A tryptophan in a loop near the N-terminus marks this site on bacterial lactaldehyde dehydrogenase, which continues across neighbouring strands to a helix bearing several charged side chains. The binder is a 126-residue nanobody (VHH). All structures and outcomes here are computed, and none rests on a measured affinity.

Target sequence: MDSLLPGRVKAWIDVINPATEEVISRIPDGSADDARKAIDAAERAQADWEALPAIQRAGWLRKIAAGIRERASEISALIVAEGGKIQQLAEVEVAFTADYLDYMAEWARRYEGEIIQSDRPGENILLFKRALGVTTGILPWNFPFFLIARKLGPALLTGNTIVIKPSEFTPNNAIAFAKIVDEIGLPKGVFNLVLGRGETVGQELAGNPKVALVSMTGSVGGGGEDHGRRREEHYQSVPGAGR

Starting nanobody: QVQLQESGGGLVQAGGSLRLSCAASGGTFSIDYMAWFRQAPGKAREFAAGIFLYSNITDYEDSVKGRFTISRDNAKNTMYLQMNSLKPEDTAVYYCAAASLSSIRDVSDDEDYSYWGKGTQVTVSS

Predicted complex (target, then binder):
Amino acid sequence: MDSLLPGRVKAWIDVINPATEEVISRIPDGSADDARKAIDAAERAQADWEALPAIQRAGWLRKIAAGIRERASEISALIVAEGGKIQQLAEVEVAFTADYLDYMAEWARRYEGEIIQSDRPGENILLFKRALGVTTGILPWNFPFFLIARKLGPALLTGNTIVIKPSEFTPNNAIAFAKIVDEIGLPKGVFNLVLGRGETVGQELAGNPKVALVSMTGSVGGGGEDHGRRREEHYQSVPGAGR
Amino acid sequence: QVQLQESGGGLVQAGGSLRLSCAASGGTFSIDYMAWFRQAPGKAREFAAGIFLYSNITDYEDSVKGRFTISRDNAKNTMYLQMNSLKPEDTAVYYCAAASLSSIRDVSDDEDYSYWGKGTQVTVSS
């Protein structure tokens, strides 16, 4: 190895099969700058994504679900190899992930604003639910594939864009998810994947001021985050201009 | 079958710029990482720049960093290499290469890449 790249320290993270202790792949050790670039891409895409009718955003979730089902055996094998889960449980997780996205898609007509009759004849008052903006998801290793959909489904349906950081112990299933998103042609920047560690990429995804919602399970190492405690956060709806 | 097609090579004066393109087609689900290698006359093929396709994480050989920028347009399945401040020593055939992350042990090792383009000539005159 001869050199370091400008603007980041070159590092790769070995992905290890916990049953065999063998390296099965390597992923880039992303920097805070890589996370910022992903957030900027999500920010650039958000307005156009929100402007789509909810039924069209739901259609994209259905396309992702179909892509997952088409590649279910490949994804299951990745979950087994990198996470050590038994084959049957991995297959259940993959199938449930696709089913969950279809379920979220059904909410398109249930996720609507309100029409309130005005005090003036012939006038109506329209209340619209608005997207929060850019969301981030910081994933643990134990349900690595399903938790992508659990954060992405609600976020995308309601007009948000998302940046996902999988656990560095189980990243290849998330890469497969990203390939499916790419194959179906989801608009650029709506879904973004960043690879790396919690203390670098994870901290930036949690703390960047452009992020409207951080959704994470488990702890983020170092800094001002809640360390050593695992918790699941869910998407929050914030009416109007506030949080 | 993954196929890679380079374009954008040519003759340019020292200090000038070129933009190389590599279009990928066929079974691209099997690739994760793409790179540019270059081979000067009488020399071994060497890594110049690479990119992980599903994040904008990039790698550069020292002699090109700051001058070359690699990027990808996922919608077009096309990787680009913007080469600025070109020097005569940048003269080479530039090859596009692709691999899965399971195949790569060292991004600079051309034996870790499964798919190759035919190359495009870049000639930098003094």
């Amino acid at each position: 190895m001869d050199s370091l790249l400008p603007g980041r320290v070159k590092a790769w993270i070995d992905v290890i099969n916990p049953a065999t202790e063998e390296v099965i792949s390597r992923i880039p050790d992303g920097s805070a700058d890589d996370a910022r670039k992903a957030i900027d891409a999500a920010e650039r895409a958000q307005a156009d994504w929100e402007a789509l009718p909810a039924i069209q955003r739901a259609g994209w979730l259905r396309k992702i679900a179909a892509g997952i089902r088409e590649r279910a055996s490949e994804i299951s094998a990745l979950i087994v190899a990198e996470g050590g889960k038994i084959q049957q449980l991995a297959e259940v997780e993959v199938a449930f992930t696709a089913d969950y996205l279809d379920y979220m898609a059904e909410w398109a007509r249930r996720y609507e604003g309100e029409i309130i009759q005005s005090d003036r004849p012939g006038e109506n008052i329209l209340l619209f639910k608005r997207a929060l903006g850019v969301t981030t998801g910081i994933l643990p290793w134990n349900f690595p594939f399903f938790l992508i959909a659990r954060k992405l489904g609600p976020a995308l349906l309601t007009g948000n864009t998302i940046v996902i950081k999988p656990s560095e112990f189980t990243p290849n299933n998330a890469i497969a998810f990203a390939k499916i998103v790419d194959e179906i042609g989801l608009p650029k920047g709506v879904f973004n994947l960043v690879l790396g560690r919690g203390e670098t990429v994870g901290q930036e995804l949690a703390g960047n001021p452009k992020v409207a919602l951080v959704s994470m399970t488990g702890s983020v190492g170092g800094g001002g985050e809640d360390h050593g405690r695992r918790r699941e956060e869910h998407y929050q709806s914030v009416p109007g201009a506030g949080r | 079958q993954v196929q890679l097609q380079e374009s954008g090579g040519g003759l340019v004066q020292a200090g000038g710029s070129l933009r190389l393109s590599c279009a990928a087609s066929g079974g691209t689900f099997s690739i994760d990482y793409m790179a540019w290698f270059r081979q000067a006359p009488g020399k071994a093929r060497e890594f110049a720049a690479g990119i992980f396709l599903y994040s904008n994480i990039t790698d550069y050989e020292d002699s090109v960093k700051g001058r070359f920028t690699i990027s990808r347009d996922n919608a077009k399945n096309t990787m680009y290499l913007q080469m600025n401040s070109l020097k005569p020593e940048d003269t080479a055939v530039y090859y596009c290469a692709a691999a899965s992350l399971s195949s790569i042990r060292d991004v600079s090792d051309d034996e870790d890449y499964s798919y190759w383009g035919k190359g495009t000539q870049v000639t930098v005159s003094s």

Numbering runs sequentially along each chain, without an antibody scheme. At the outset, the nanobody's CDR1 and CDR2 meet the target helix around Lys179, CDR2 also covers target Pro28 and Leu195, and CDR3 lies against target Trp12 and Arg26. Each variant makes one edit to the template, the best design so far, and is compared with it.

I31D, in CDR1, scores far below the template. Binder Ile31 only grazes target Lys179, and with aspartate the model finds no reliable pose. An acid near a lysine looks attractive, but the isoleucine may matter for the loop's shape; its slight contact does not explain the loss.

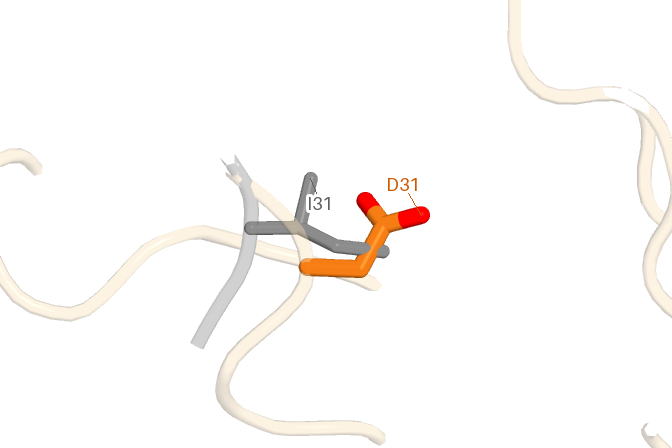
Close-up of I31D, with the old side chain gray and the new one orange; target residues, blue in these views, are too distant to be drawn here. The close-ups each come from a single predicted structure, whose polar contacts are dashed; the text goes by what most predictions agree on, which may be fewer bonds.

D32H, also in CDR1, is far inferior by the score. Binder Asp32 forms a salt bridge with target Lys179, whereas the histidine variant cannot be placed with confidence. Histidine carries no negative charge, so losing that pairing is the likely cause.

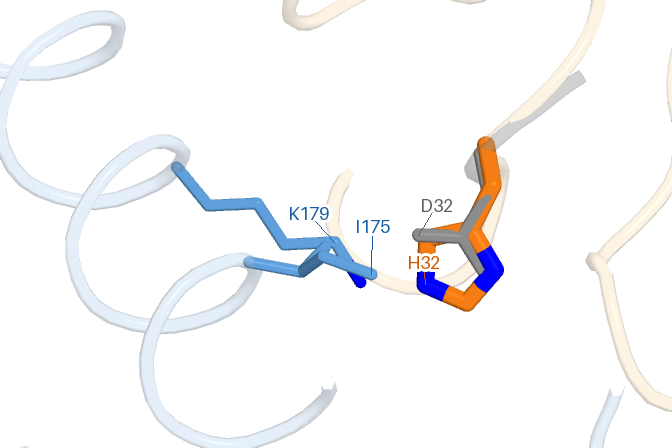
D32H with target Ile175 and Lys179.

With F52I in CDR2, the nanobody is less likely to bind, by the model. Binder Phe52 rests on a hydrophobic patch of target Pro28, Ile175 and Leu195, and the variant has no dependable pose. Isoleucine is also hydrophobic, but probably too small to cover the patch as a flat ring does.

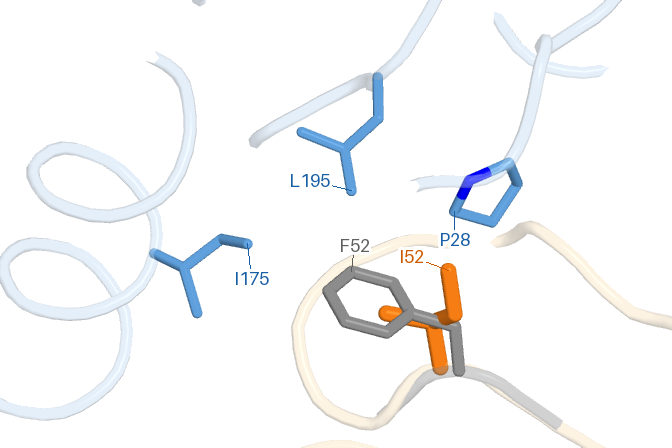
F52I with target Pro28, Ile175 and Leu195.

The CDR3 edit I104L scores far below the template. Binder Ile104 hydrogen-bonds to target Arg26 through its backbone, and with leucine the placement becomes uncertain. Leucine has the same backbone atoms, so any effect on that bond is presumably indirect, perhaps because isoleucine's beta-branching helps set the loop's conformation.

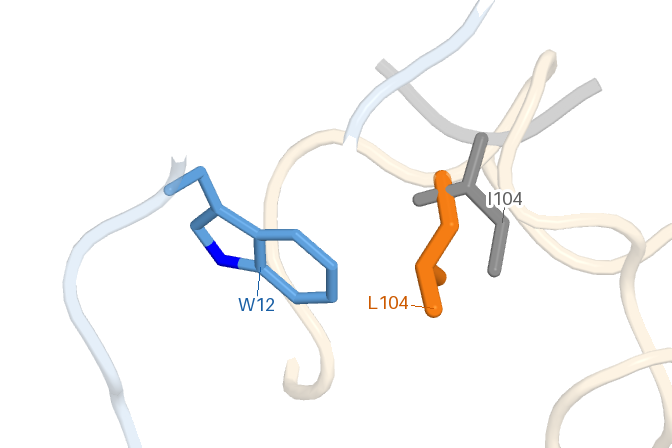
I104L with target Trp12.

D59R, in CDR2, is far less likely to bind, by the model. Binder Asp59 makes only glancing contact with target Lys10 and Trp12, yet arginine leaves no convincing pose. Reversing the charge near target Arg8 and Lys10 may create repulsion.

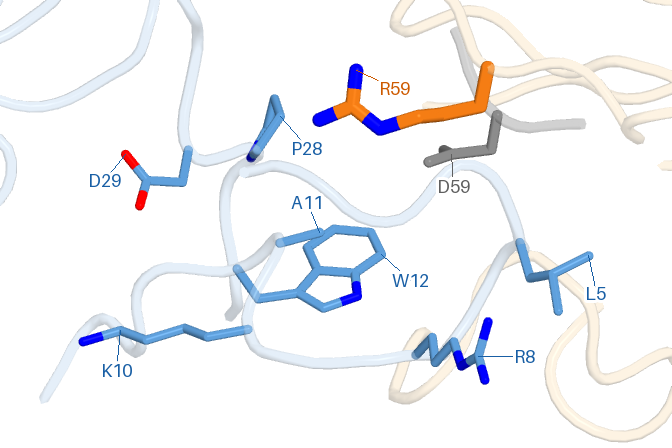
D59R with nearby target residues, including Arg8, Lys10 and Trp12.

D59N, at the same position, is far inferior by the score. Asparagine keeps roughly the size of aspartate, but this variant also lacks a trustworthy pose. Together, the substitutions suggest that the negative charge itself is useful beside this basic target loop, however light the direct contact.

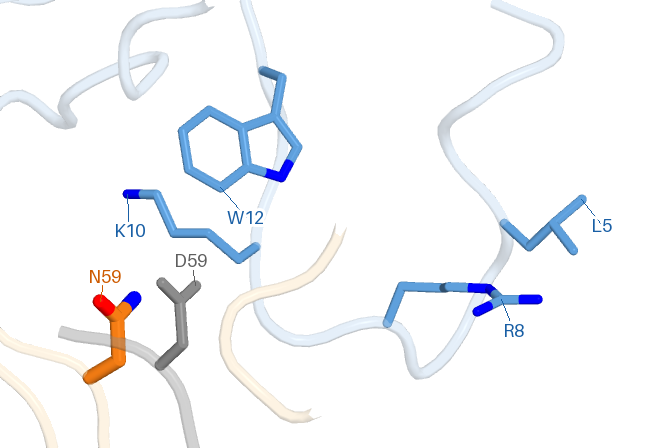
D59N with target Leu5, Arg8, Lys10 and Trp12.

F29L in CDR1 scores far below the template. Binder Phe29 lies against target Arg71, Glu74, Lys179 and Glu183, with a backbone hydrogen bond to Lys179. With leucine, the model settles on no clear arrangement. The aliphatic stems of charged residues offer a packing surface, and a broad ring probably covers it better.

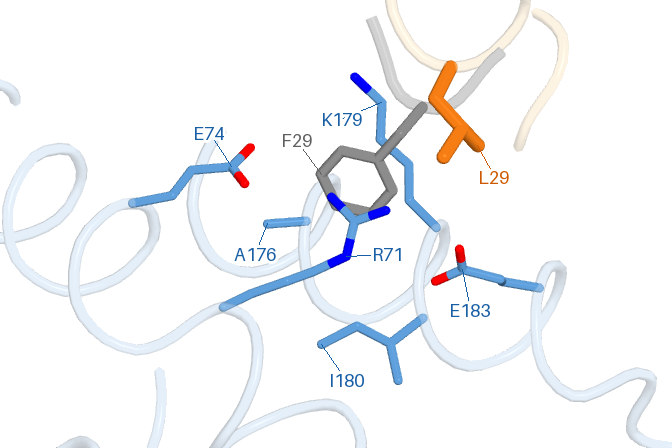
F29L with nearby target residues, including Arg71, Glu74, Lys179 and Glu183.

By the model, the CDR2 edit S55W makes binding less likely. Binder Ser55 hydrogen-bonds to the backbone of target Leu193, while the tryptophan variant has no well-defined pose. A small hydroxyl can approach a strand closely; a bulky indole probably cannot fit or replace that bond.

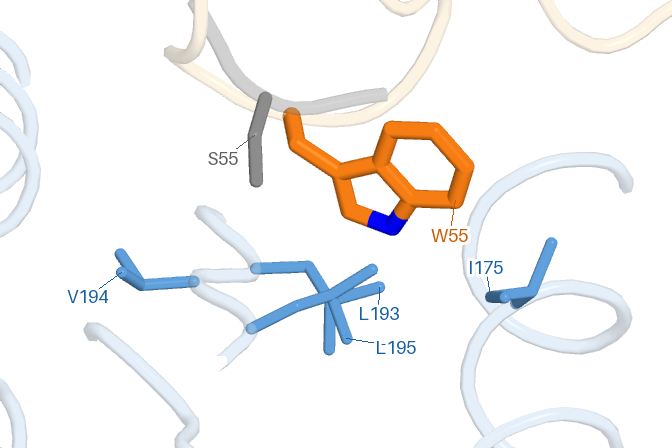
S55W with target Ile175, Leu193, Val194 and Leu195.

D32E in CDR1 scores above the template. Binder Glu32 keeps the salt bridge that aspartate makes with target Lys179 and also packs against that lysine. The extra methylene appears to add contact while preserving the charge that histidine lacks. This variant becomes the template.

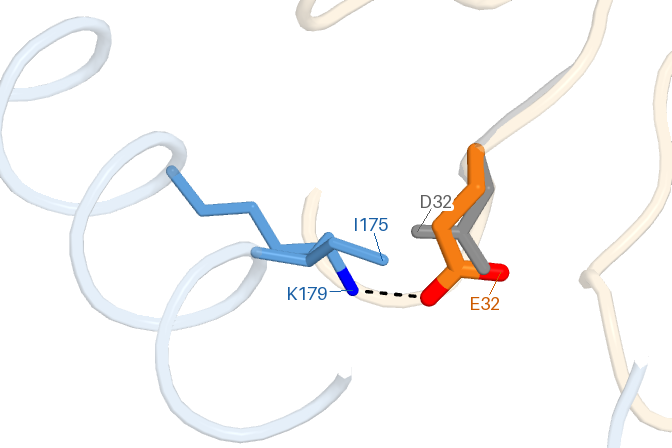
D32E with target Ile175 and Lys179.

V107P, in CDR3, is superior by the score. Binder Val107 sits against target Trp12, and proline reaches both Trp12 and Val9. Elsewhere, the binder's framework Phe47 gains contact with target Val9, and its Asp59 gains a hydrogen bond to the backbone of target Lys10. Proline rings pack well on aromatics and restrict the backbone, which may seat the nanobody more snugly on this target loop. The edit joins D32E in the template.

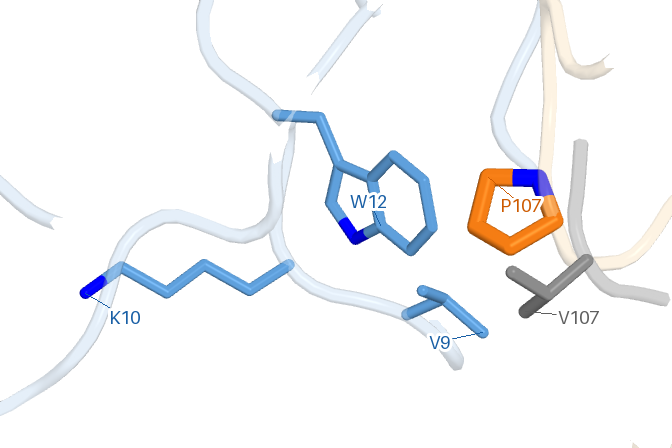
V107P with target Val9, Lys10 and Trp12.

The CDR3 edit S102R scores about level with the template. Serine and arginine alike merely brush target Ile24 and Ser25, so the longer side chain seems to find no partner and cause no obstruction. The template keeps Ser102.

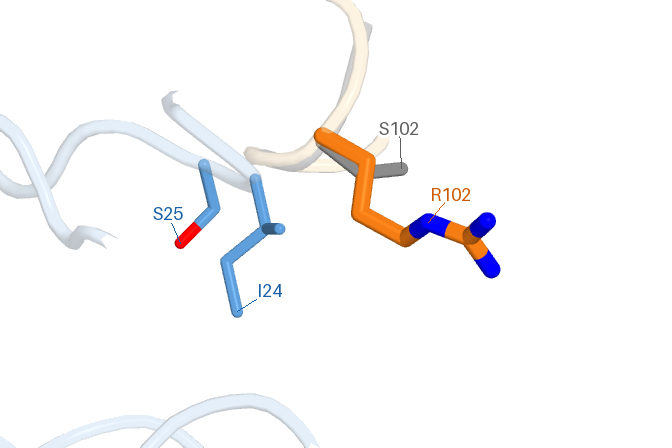
S102R with target Ile24 and Ser25.

F29W in CDR1 is more likely to bind, by the model. In the current template, binder Phe29 packs against target Arg71, Lys179 and Glu183. Tryptophan retains these contacts and the backbone hydrogen bond to Lys179, and extends to target Ile180. Taken with the leucine result, this suggests that the helical surface rewards a large aromatic face. The edit is carried forward with D32E and V107P.

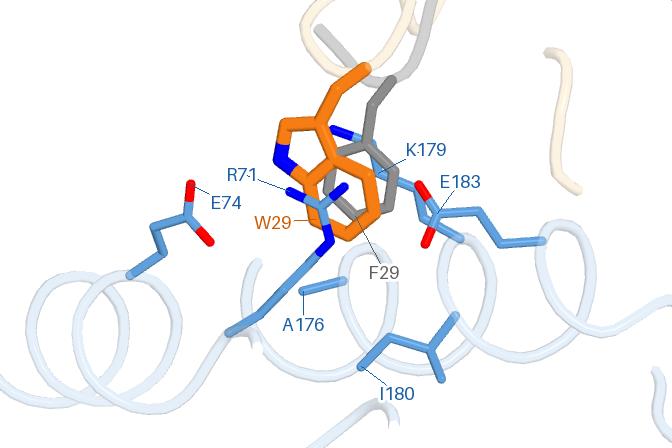
F29W with nearby target residues, including Arg71, Lys179, Ile180 and Glu183.

Y33L, in CDR1, is inferior by the score. Binder Tyr33 lies against target Trp12, but leucine makes no lasting contact with the target, and binder Pro107 loses its contact with target Val9. Binder Phe47 gains packing on target Arg8, and binder Ile104 a backbone hydrogen bond to target Arg26. These gains apparently do not make up for losing the aromatic partner of Trp12, and Tyr33 stays.

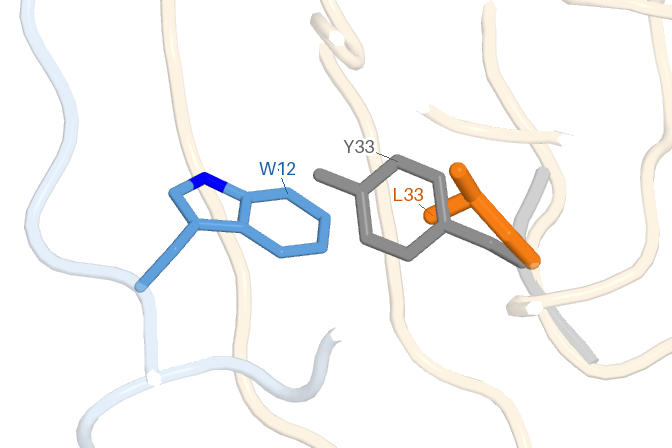
Y33L with target Trp12.

R105W in CDR3 scores below the template. Binder Arg105 packs against target Arg26 despite their like charges. Tryptophan keeps the packing and removes the apparent repulsion, so the contacts do not account for the decline.

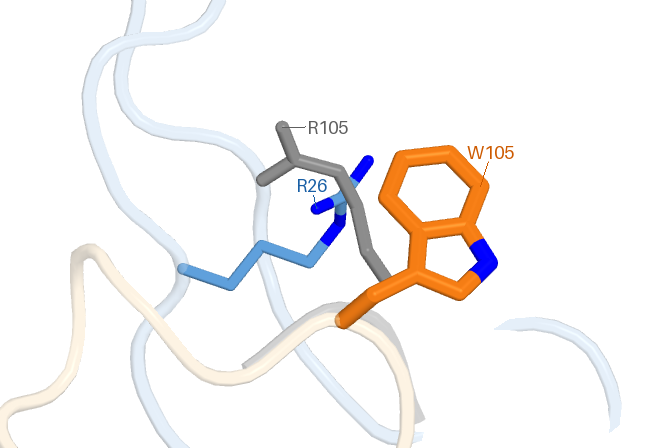
R105W with target Arg26.

With I104Q in CDR3, binding is less likely, by the model. In this template, binder Ile104 packs against target Trp12, and glutamine does too. A flexible, polar side chain may suit the indole less well. Since leucine also scores poorly on the starting design, isoleucine's shape probably matters beyond its hydrophobicity.

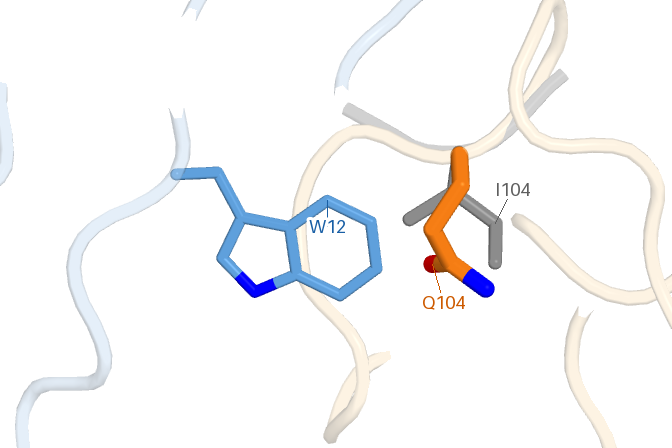
I104Q with target Trp12.

R105Y, in CDR3, is inferior by the score. Like arginine and tryptophan at this position, tyrosine rests against target Arg26. Arginines can stack despite their charge, and binder Arg105 might also support its own loop, but the contacts leave open why it outperforms both aromatics.

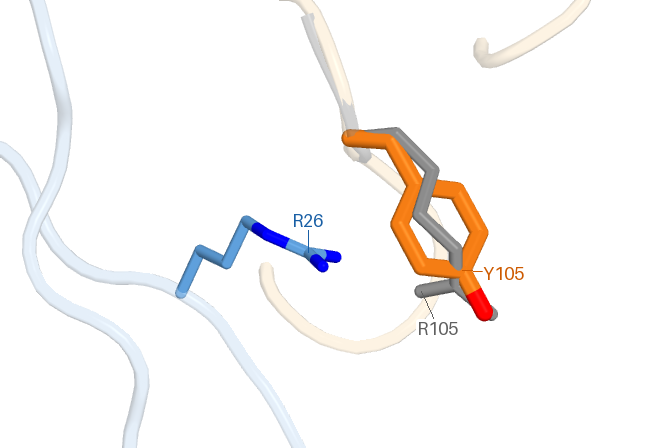
R105Y with target Arg26.

The best design overall carries F29W, D32E and V107P. It scores far above the starting nanobody, and its predicted interface is confident.

Final nanobody: QVQLQESGGGLVQAGGSLRLSCAASGGTWSIEYMAWFRQAPGKAREFAAGIFLYSNITDYEDSVKGRFTISRDNAKNTMYLQMNSLKPEDTAVYYCAAASLSSIRDPSDDEDYSYWGKGTQVTVSS

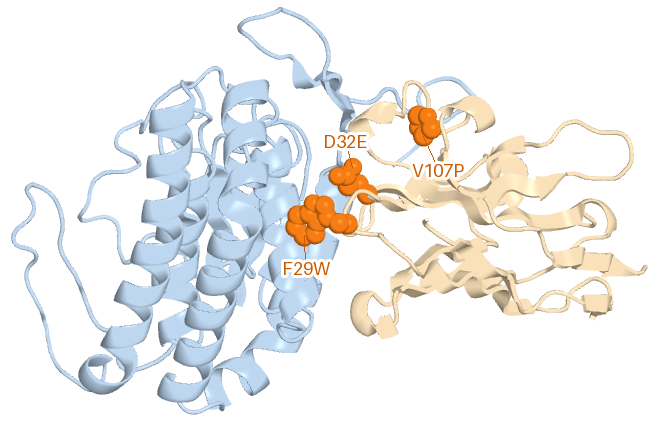
The whole final complex, with the target pale blue, the binder pale orange and side chains that differ from the start shown as orange spheres.

Against the target's helical surface, the predictions favor a large aromatic at binder position 29, best as tryptophan, and an acid at 32, best as glutamate, to pair with target Lys179. In CDR2 they favor phenylalanine at 52 over the hydrophobic patch, a small hydrogen-bonding serine at 55 against the strand, and aspartate at 59 beside the basic loop. Around target Trp12, they favor binder Tyr33, Ile104 and Pro107. Binder Tyr54, Ile57, Asn74 and Leu101 also contribute contacts, though no variant tests them.

The predictions argue against trading interface aromatics for smaller aliphatic residues, removing the negative charge at binder position 32 or 59, adding bulk at 55, or putting aspartate at 31. They also favor keeping binder Arg105 over an aromatic, despite the like charge on target Arg26, while position 102 tolerates arginine without benefit. Overall, the model prefers edits that preserve an existing interaction and extend the packing around it.